# A minibinder against Micromonospora flavin reductase

The target is a flavin reductase from Micromonospora.

Target sequence: MADAVIHAPTRPTWLCRACGSPWPCLTRKRQLKVLFQCDAVRMRRHLVRYLADASADLGESSTRQLTERLLGWCDRPLPRPP

Starting binder: MSAIERLEEILKRRPPEEVLERIARELRRARRKRRLSRRERRLLRFAIAQGIGFIQLILEGFREEAEEEFERFARKNPEAARAFLEALR

In silico complex, binder last:
């Protein structure tokens, strides 16, 4: 599959295009930690840009759950790859 | 032309996997050693991982953020940034 590298969200489901897990998937979280050199402030600033679209697509009445999904992991260590 | 502008232009014609392979190949070629040290391998892996990030920012429509993050990368890693620019020629 030629597109396995790109772990972007599919709309309107917000599943990862490459692996099918809820976005951001673990691979994307690792990529973002590398890209922003683990700077949680810059990562959250980037990810908040998805929040309005994700809220509209998923119809989530609880912004807290979506915010935790998209942003809550930024200041925590990620599980090691298997 | 900036590295991000070059990368964006290439991505219009080539899939991301091909672009990353080219970047990795040119980063290895730029060292011109028969064997890389552990530090050199770590730096190469880091630069390739950064390239994935820049590509994804561009494809998601965040070109300006990609420019900002490349500038940060280049300030901290000037040798890697120069090799990255050579890989995009």
């Amino acid at each position: 599959m030629a597109d396995a590298v790109i772990h972007a969200p599919t709309r309107p489901t917000w599943l990862c295009r490459a692996c099918g897990s809820p976005w951001p998937c673990l691979t994307r979280k690792r990529q973002l930690k590398v890209l922003f050199q683990c700077d949680a402030v810059r990562m959250r600033r980037h990810l908040v840009r998805y929040l309005a679209d994700a809220s509209a697509d998923l119809g989530e009445s609880s912004t807290r759950q979506l915010t935790e999904r998209l942003l809550g992991w930024c200041d925590r260590p990620l599980p090691r790859p298997p | 032309m900036s590295a991000i502008e070059r990368l964006e232009e290439i991505l219009k014609r080539r899939p991301p996997e091909e672009v990353l392979e080219r970047i990795a190949r040119e980063l290895r070629r730029a060292r011109r050693k028969r064997r890389l040290s552990r530090r050199e391998r770590r730096l190469l892996r880091f630069a390739i991982a950064q390239g994935i990030g820049f590509i994804q920012l561009i494809l998601e429509g965040f070109r300006e953020e990609a420019e900002e993050e490349f500038e940060r990368f280049a300030r901290k890693n000037p040798e890697a940034a120069r090799a990255f620019l050579e890989a995009l020629r």

All structures and outcomes described here are computed predictions, and none has been confirmed by experiment.

## Helix 4 and its neighbours

Step 1 applies E17A+E69R to the starting binder, our first template. E17, in helix 2, rests against target A2 and V5, while E69, in helix 4, lies on target F36 and forms a salt bridge with target R42. The pair is predicted to be severely damaging. The variant cannot be placed reliably on the target, so there are no new contacts to inspect. Charge reversal is a plausible cause, since an arginine at 69 would face another arginine, but the loss of E17 may contribute too. The template is unchanged.

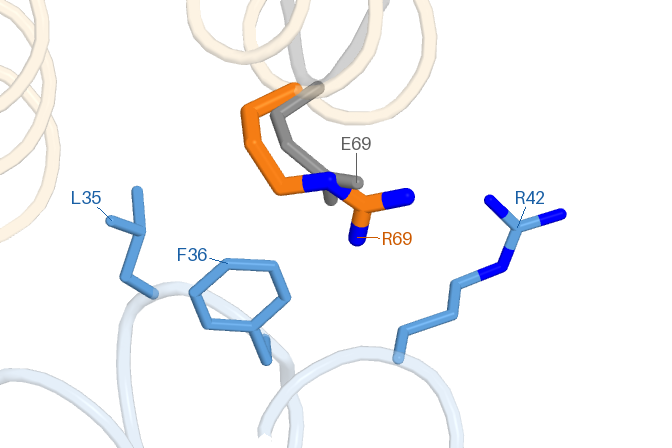
Binder mutation E69R beside target L35, F36 and R42, with the old side chain in gray, the new one in orange and target residues in blue. Each close-up shows one of several predicted models, with close polar atoms joined by dashes; the discussion ignores those that don't recur across predictions.

Step 2 makes one mutation in binder helix 3, F46D, at a residue with no consistent target contact. The variant scores above the template and replaces it. The aspartate has no lasting partner on the target either, so the contacts do not explain the gain.

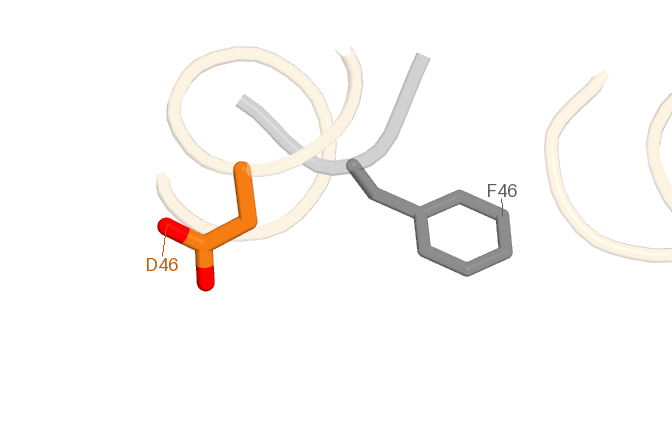
Binder mutation F46D, with no target residue near enough to be drawn.

Step 3 is I52V+F62Y+E65Q. Binder I52 touches target Q31, and the loop residue F62 lies against target H46, R49 and Y50. Binder E65 contacts target F36, hydrogen-bonds to target H46 and pairs with target R49. The combination is predicted to be damaging and is dropped. V52 only grazes the target, Y62 loses target Y50, and Q65 retains only target F36. Glutamine is about the size of glutamate but cannot form a salt bridge, which may explain part of the decline, although all three positions lose contact.

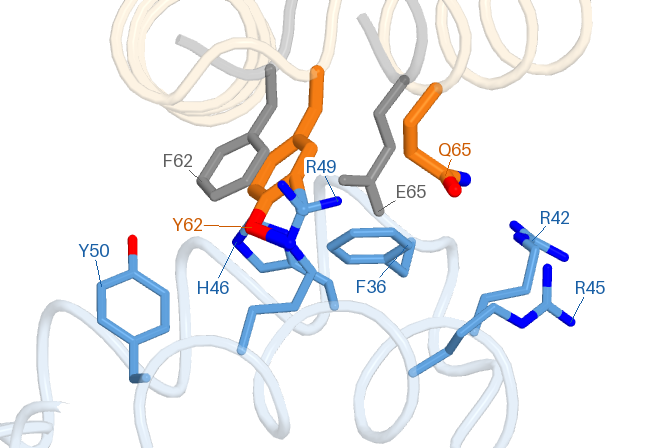
Binder mutations E65Q and F62Y with target F36, R42, R45, H46, R49 and Y50.

## Helix 3 and the adjoining loop

Step 4 introduces P16Y+L57M. Binder P16 brushes target V5 and I6, and binder L57 sits against target L35. This variant scores below the template and is set aside. Y16 now rests on target I6, and M57 reaches beyond target L35 to F36 and H46. Elsewhere, binder Q50 gains target L35 while binder L20 loses target V5. Wider contact need not mean a better fit: the longer side chains may disturb the packing around them.

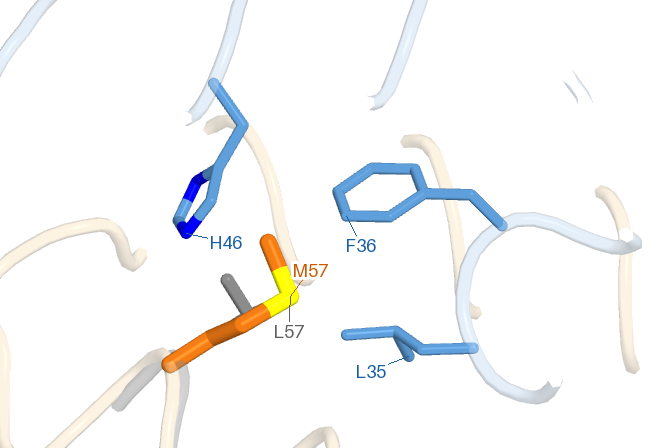
Binder mutation L57M with target L35, F36 and H46.

In step 5 the mutations are F62R+R72K. Binder F62 covers target H46, R49 and Y50, and binder R72 lies against target R42 despite their like charges. The result falls far below the template, which stays in place. No dependable binding arrangement emerges. F62R is the likelier cause, because it trades an aromatic ring for a positive charge beside target R49, whereas R72K preserves charge. Neither is tested alone, however.

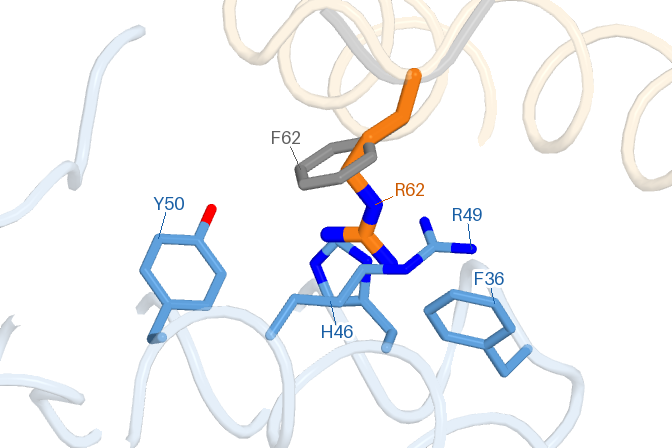
Binder mutation F62R, with the variant laid onto the earlier design's pose, beside target F36, H46, R49 and Y50.

Step 6 combines G53V+E65G+F73H. Binder G53 and F73 lightly touch target L35 and Q37, respectively, and E65 engages target F36, H46 and R49. The set is predicted to be very damaging and is discarded. The binder's position on the target becomes uncertain. Glycine at 65 removes the side chain that bonded to the target and also tends to weaken a helix. Valine at 53 may crowd the interface, and histidine at 73 could upset the binder's own packing.

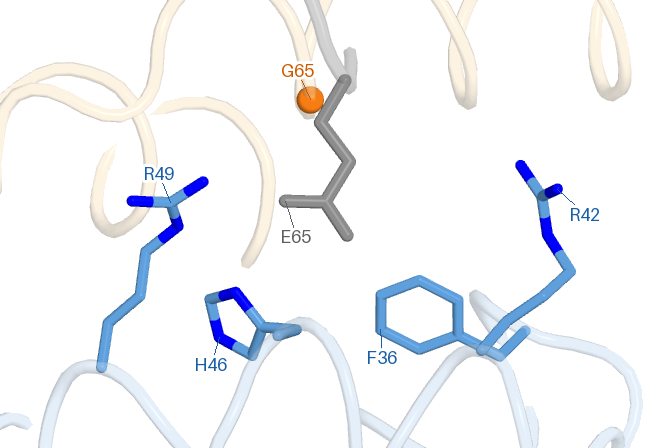
Binder mutation E65G with target F36, R42, H46 and R49.

Step 7 changes neighbouring turns of helix 3 with A49I+I52G. Binder A49 contacts target V34, and I52 contacts target Q31. The pair is predicted to be strongly advantageous and joins F46D in the template. I49 keeps target V34 and adds target D3, A4 and Q31, while G52 just brushes target A4. In helix 2, binder L20 moves from target V5 to M1 and A4, and binder A24 also meets M1. One reading is that isoleucine at 49 takes over the contact with Q31 while glycine at 52 makes room for the target's N-terminus. Their separate contributions are unknown.

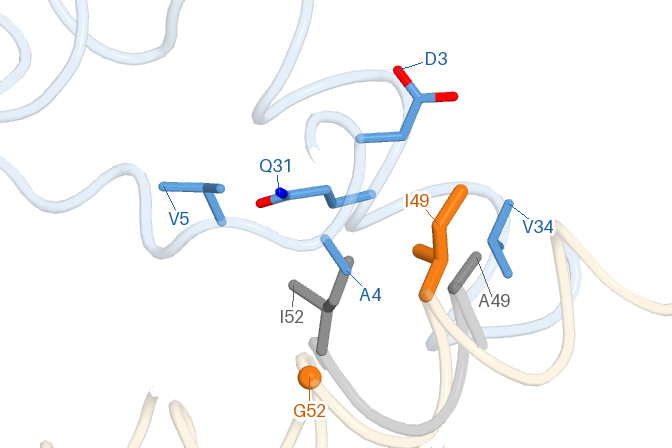
Binder mutations A49I and I52G with target D3, A4, V5, Q31 and V34.

## Helix 2 and the charged contacts

Step 8 tests R28F+E60A+R72K. The binder's R28 grazes target M1, its E60 hydrogen-bonds to target Y50, and its R72 lies beside target R42. The variant scores below the template and is not kept. F28 has no consistent contact, A60 scarcely reaches Y50, and K72 behaves much like the arginine. Binder L20 also loses target M1. Binder R45 gains a salt bridge to target D3, and binder Q56 a hydrogen bond to target Q31, but these apparently do not compensate. The missing hydrogen bond at 60 is a plausible cost.

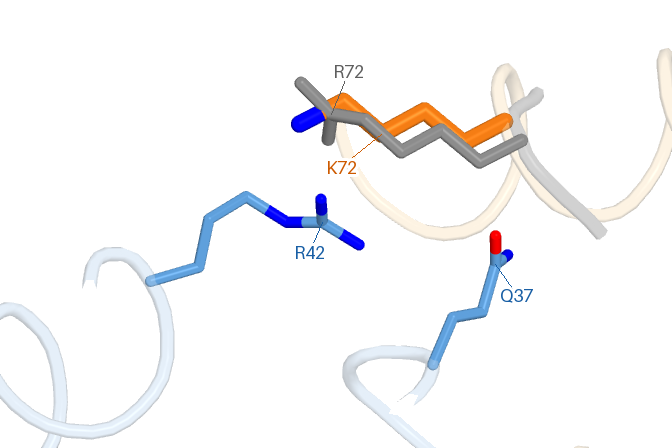
Binder mutation R72K with target Q37 and R42.

Step 9 is L20K+E69Y. Binder L20 nestles against target M1 and A4, while E69 touches target F36 and pairs with target R42. Together they are predicted to be highly damaging, so the template stands. The complex cannot be modelled with confidence. Lysine puts a charge into a nonpolar contact, and tyrosine removes the countercharge for R42. As in step 1, E69 looks important, but a second mutation again clouds the inference.

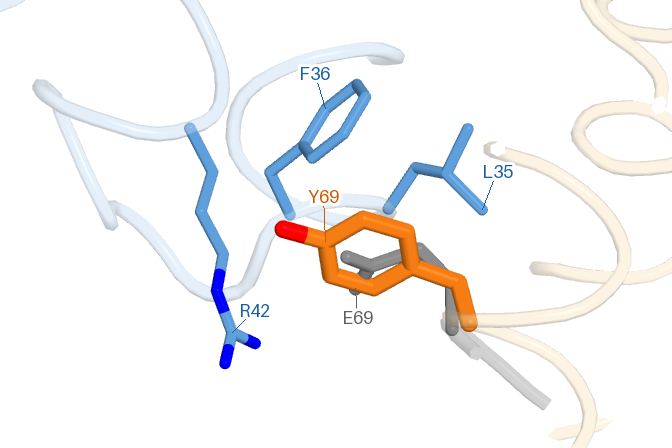
Binder mutation E69Y with target L35, F36 and R42.

Step 10 brings A24E+E60D+E65R. Binder A24 touches target M1, E60 bonds to target Y50, and E65 meets target F36, H46 and R49. The variant scores far below the template and is dropped. It adopts a different pose, with E24 faintly touching target Q37. D60 keeps the bond to Y50, contacts target P9 and forms a salt bridge with target R28. R65 pairs with target D53 but sits close to the positive R49. Reversing the charge at 65 may favor this rearrangement, and the new salt bridges do not appear to repay what is lost.

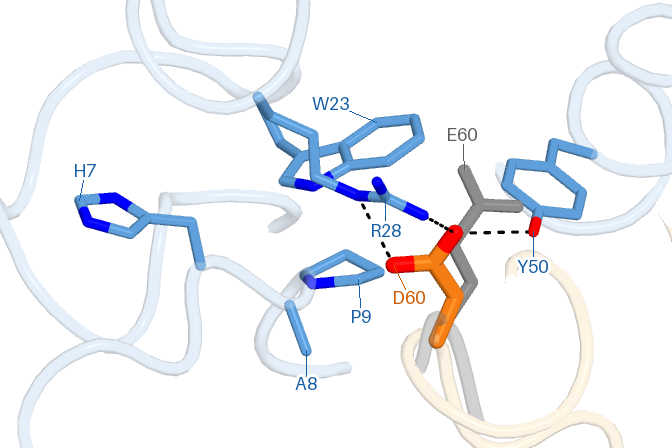
Binder mutation E60D, with the old binder laid onto the new pose, among target H7, A8, P9, W23, R28 and Y50.

Step 11 applies E21D+R72F+K76R. Binder E21 contacts target M1, R72 lies against target R42, and K76 skims target Q37. The set is predicted to be damaging and is not carried forward. F72 rests on R42 without the charge repulsion, and R76 hydrogen-bonds to Q37. However, D21 has no stable contact, and binder L20 and A24 also let go of M1. The losses along helix 2 may outweigh changes in helix 4 that look chemically reasonable.

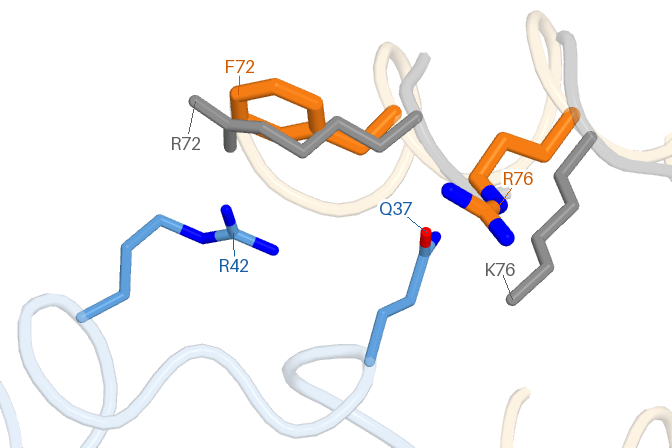
Binder mutations R72F and K76R with target Q37 and R42.

## The surfaces around target L35 and V5

Step 12 makes R31M+Q50F+I58V. Binder Q50 lies against target L35, while binder R31 and I58 have no consistent target contact. The variant scores above the template and takes its place. F50 stays on L35, and M31 and V58 still make no lasting contact. Binder P16 and E17 now rest on target V5, with E17 hydrogen-bonding to its backbone. Binder L20 leaves target M1 and A4, and A24 leaves M1, so those contacts seem dispensable here. Phenylalanine plausibly suits a leucine surface better than glutamine does, but the other mutations could act through the binder's fold.

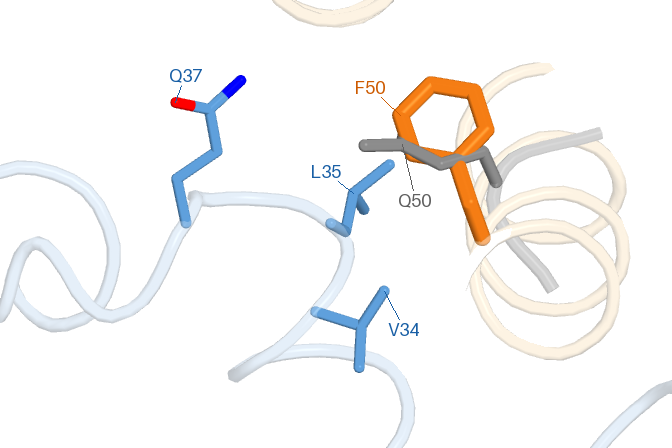
Binder mutation Q50F with target V34, L35 and Q37.

In step 13 the mutations are E17M+F50Y. Binder E17 touches target V5 and bonds to its backbone, and F50 lies on target L35. The pair is predicted to be severely damaging, leaving the template as it is. Y50 keeps L35 and adds packing and a backbone hydrogen bond at target V34, and binder E65 gains target F36. M17, though, has no lasting contact, binder P16 loses target V5 and I6, and binder I55 loses V5. Methionine cannot reproduce the glutamate's hydrogen bond, so release of this target segment is a likely cause. A cost from the tyrosine cannot be excluded.

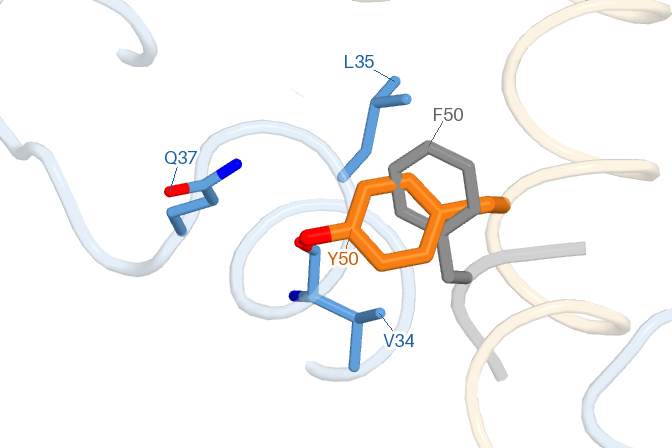
Binder mutation F50Y with target V34, L35 and Q37.

Step 14 introduces L20I+G53Y. Binder L20 contacts target V5, and G53 lies just within reach of target R28, Q31 and L35. The result scores far below the template and is discarded. Y53 presses against target L32, L35 and F36 and hydrogen-bonds to target H46, while I20 meets target A4 and I6. The pose shifts: binder P16 leaves target V5 and I6, and binder E17 trades its backbone bond for a salt bridge with target R17. A large ring in a space that held no side chain probably forces the binder to move.

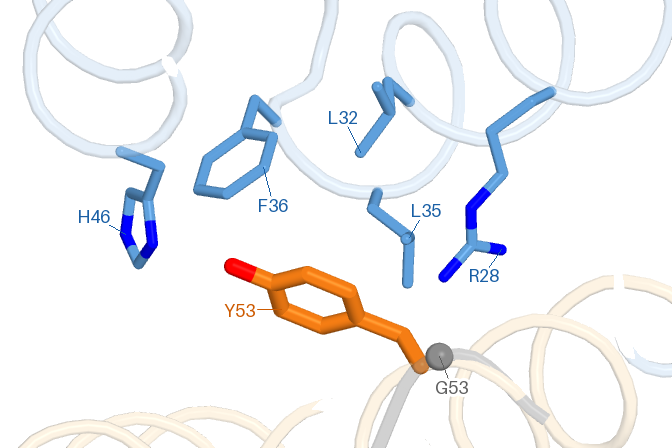
Binder mutation G53Y, with the old binder laid onto the new pose, beside target R28, L32, L35, F36 and H46.

Step 15 is P16I alone, at a binder proline that rests on target V5 and I6. The mutation is predicted to be damaging and is not retained. I16 keeps both partners and adds target A2, and binder D46 reaches target V34. Yet binder E17 loses its backbone hydrogen bond, and binder I55 and L59 lose V5 and I6, respectively. The compact, rigid proline may let this target segment settle where those other residues can reach it.

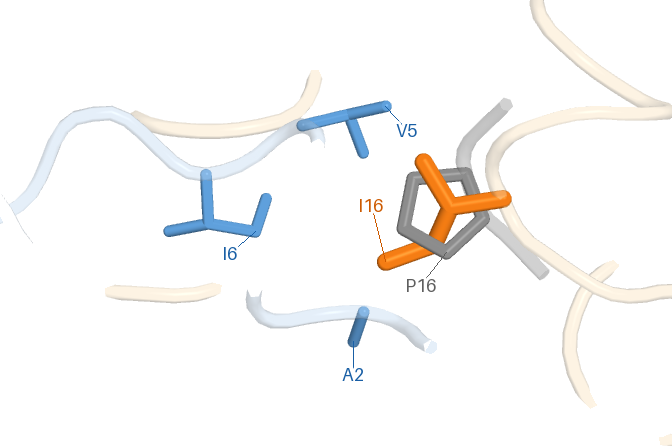
Binder mutation P16I with target A2, V5 and I6.

Step 16 tests G53Y by itself, replacing the binder glycine that grazes target R28, Q31 and L35. The variant lands far below the template, which is retained. Y53 again contacts target L32, L35 and F36 and bonds to target H46. The pose again shifts, and binder P16 and E17 lose target V5. G53Y is therefore enough to cause a large predicted loss without L20I, most likely because the original pose has no room for the ring.

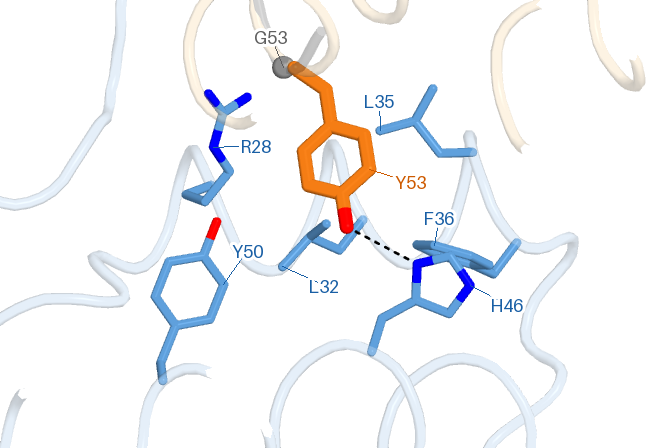
Binder mutation G53Y, with the old binder laid onto the new pose, among target R28, L32, L35, F36, H46 and Y50.

## The interface as a whole

The best design is the template from step 12, carrying R31M+F46D+A49I+Q50F+I52G+I58V. It scores far above the starting binder, and its interface is predicted with confidence.

Final binder: MSAIERLEEILKRRPPEEVLERIARELRRAMRKRRLSRRERRLLRDAIIFGGGFIQLVLEGFREEAEEEFERFARKNPEAARAFLEALR

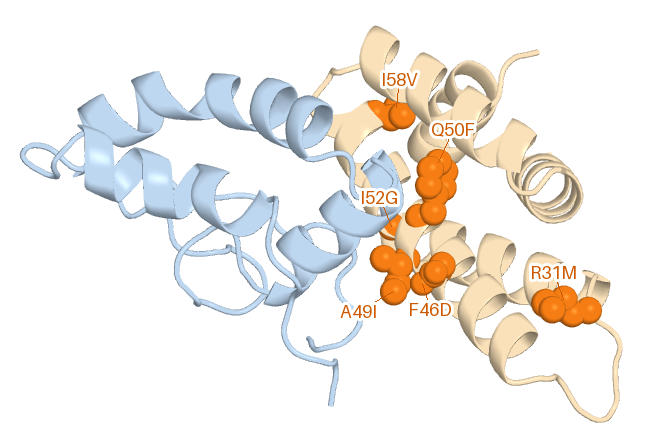
The whole final complex, with the target in pale blue, the binder in pale orange and side chains that differ from the start as orange spheres.

The predictions favor a nonpolar face on binder helix 3, with I49 against target R30, Q31 and V34, and F50 and L57 against target L35. Glycine is favored at 53, and at 52 in combination with I49. Aspartate is preferred to phenylalanine at binder position 46, for reasons the contacts do not reveal.

Along the target's N-terminal segment, the favored design gathers binder P16, E17, L20, I55 and L59 around target V5 and I6. Binder E17 and Q56 supply hydrogen bonds to the backbone of target V5 and H7, respectively. Elsewhere, the predictions favor an aromatic ring and acidic side chains: binder F62 lies on target H46 and R49, while binder E60, E65 and E69 bond to target Y50, R49 and R42, respectively. Support for these four positions comes only from combined mutations.

The predictions argue against bulk at binder position 53, replacement of P16 or E17, a charge at 20, and positive side chains at 62, 65 or 69. They also disfavor new local contacts that come at the expense of the overall pose or the hold on target V5 and I6.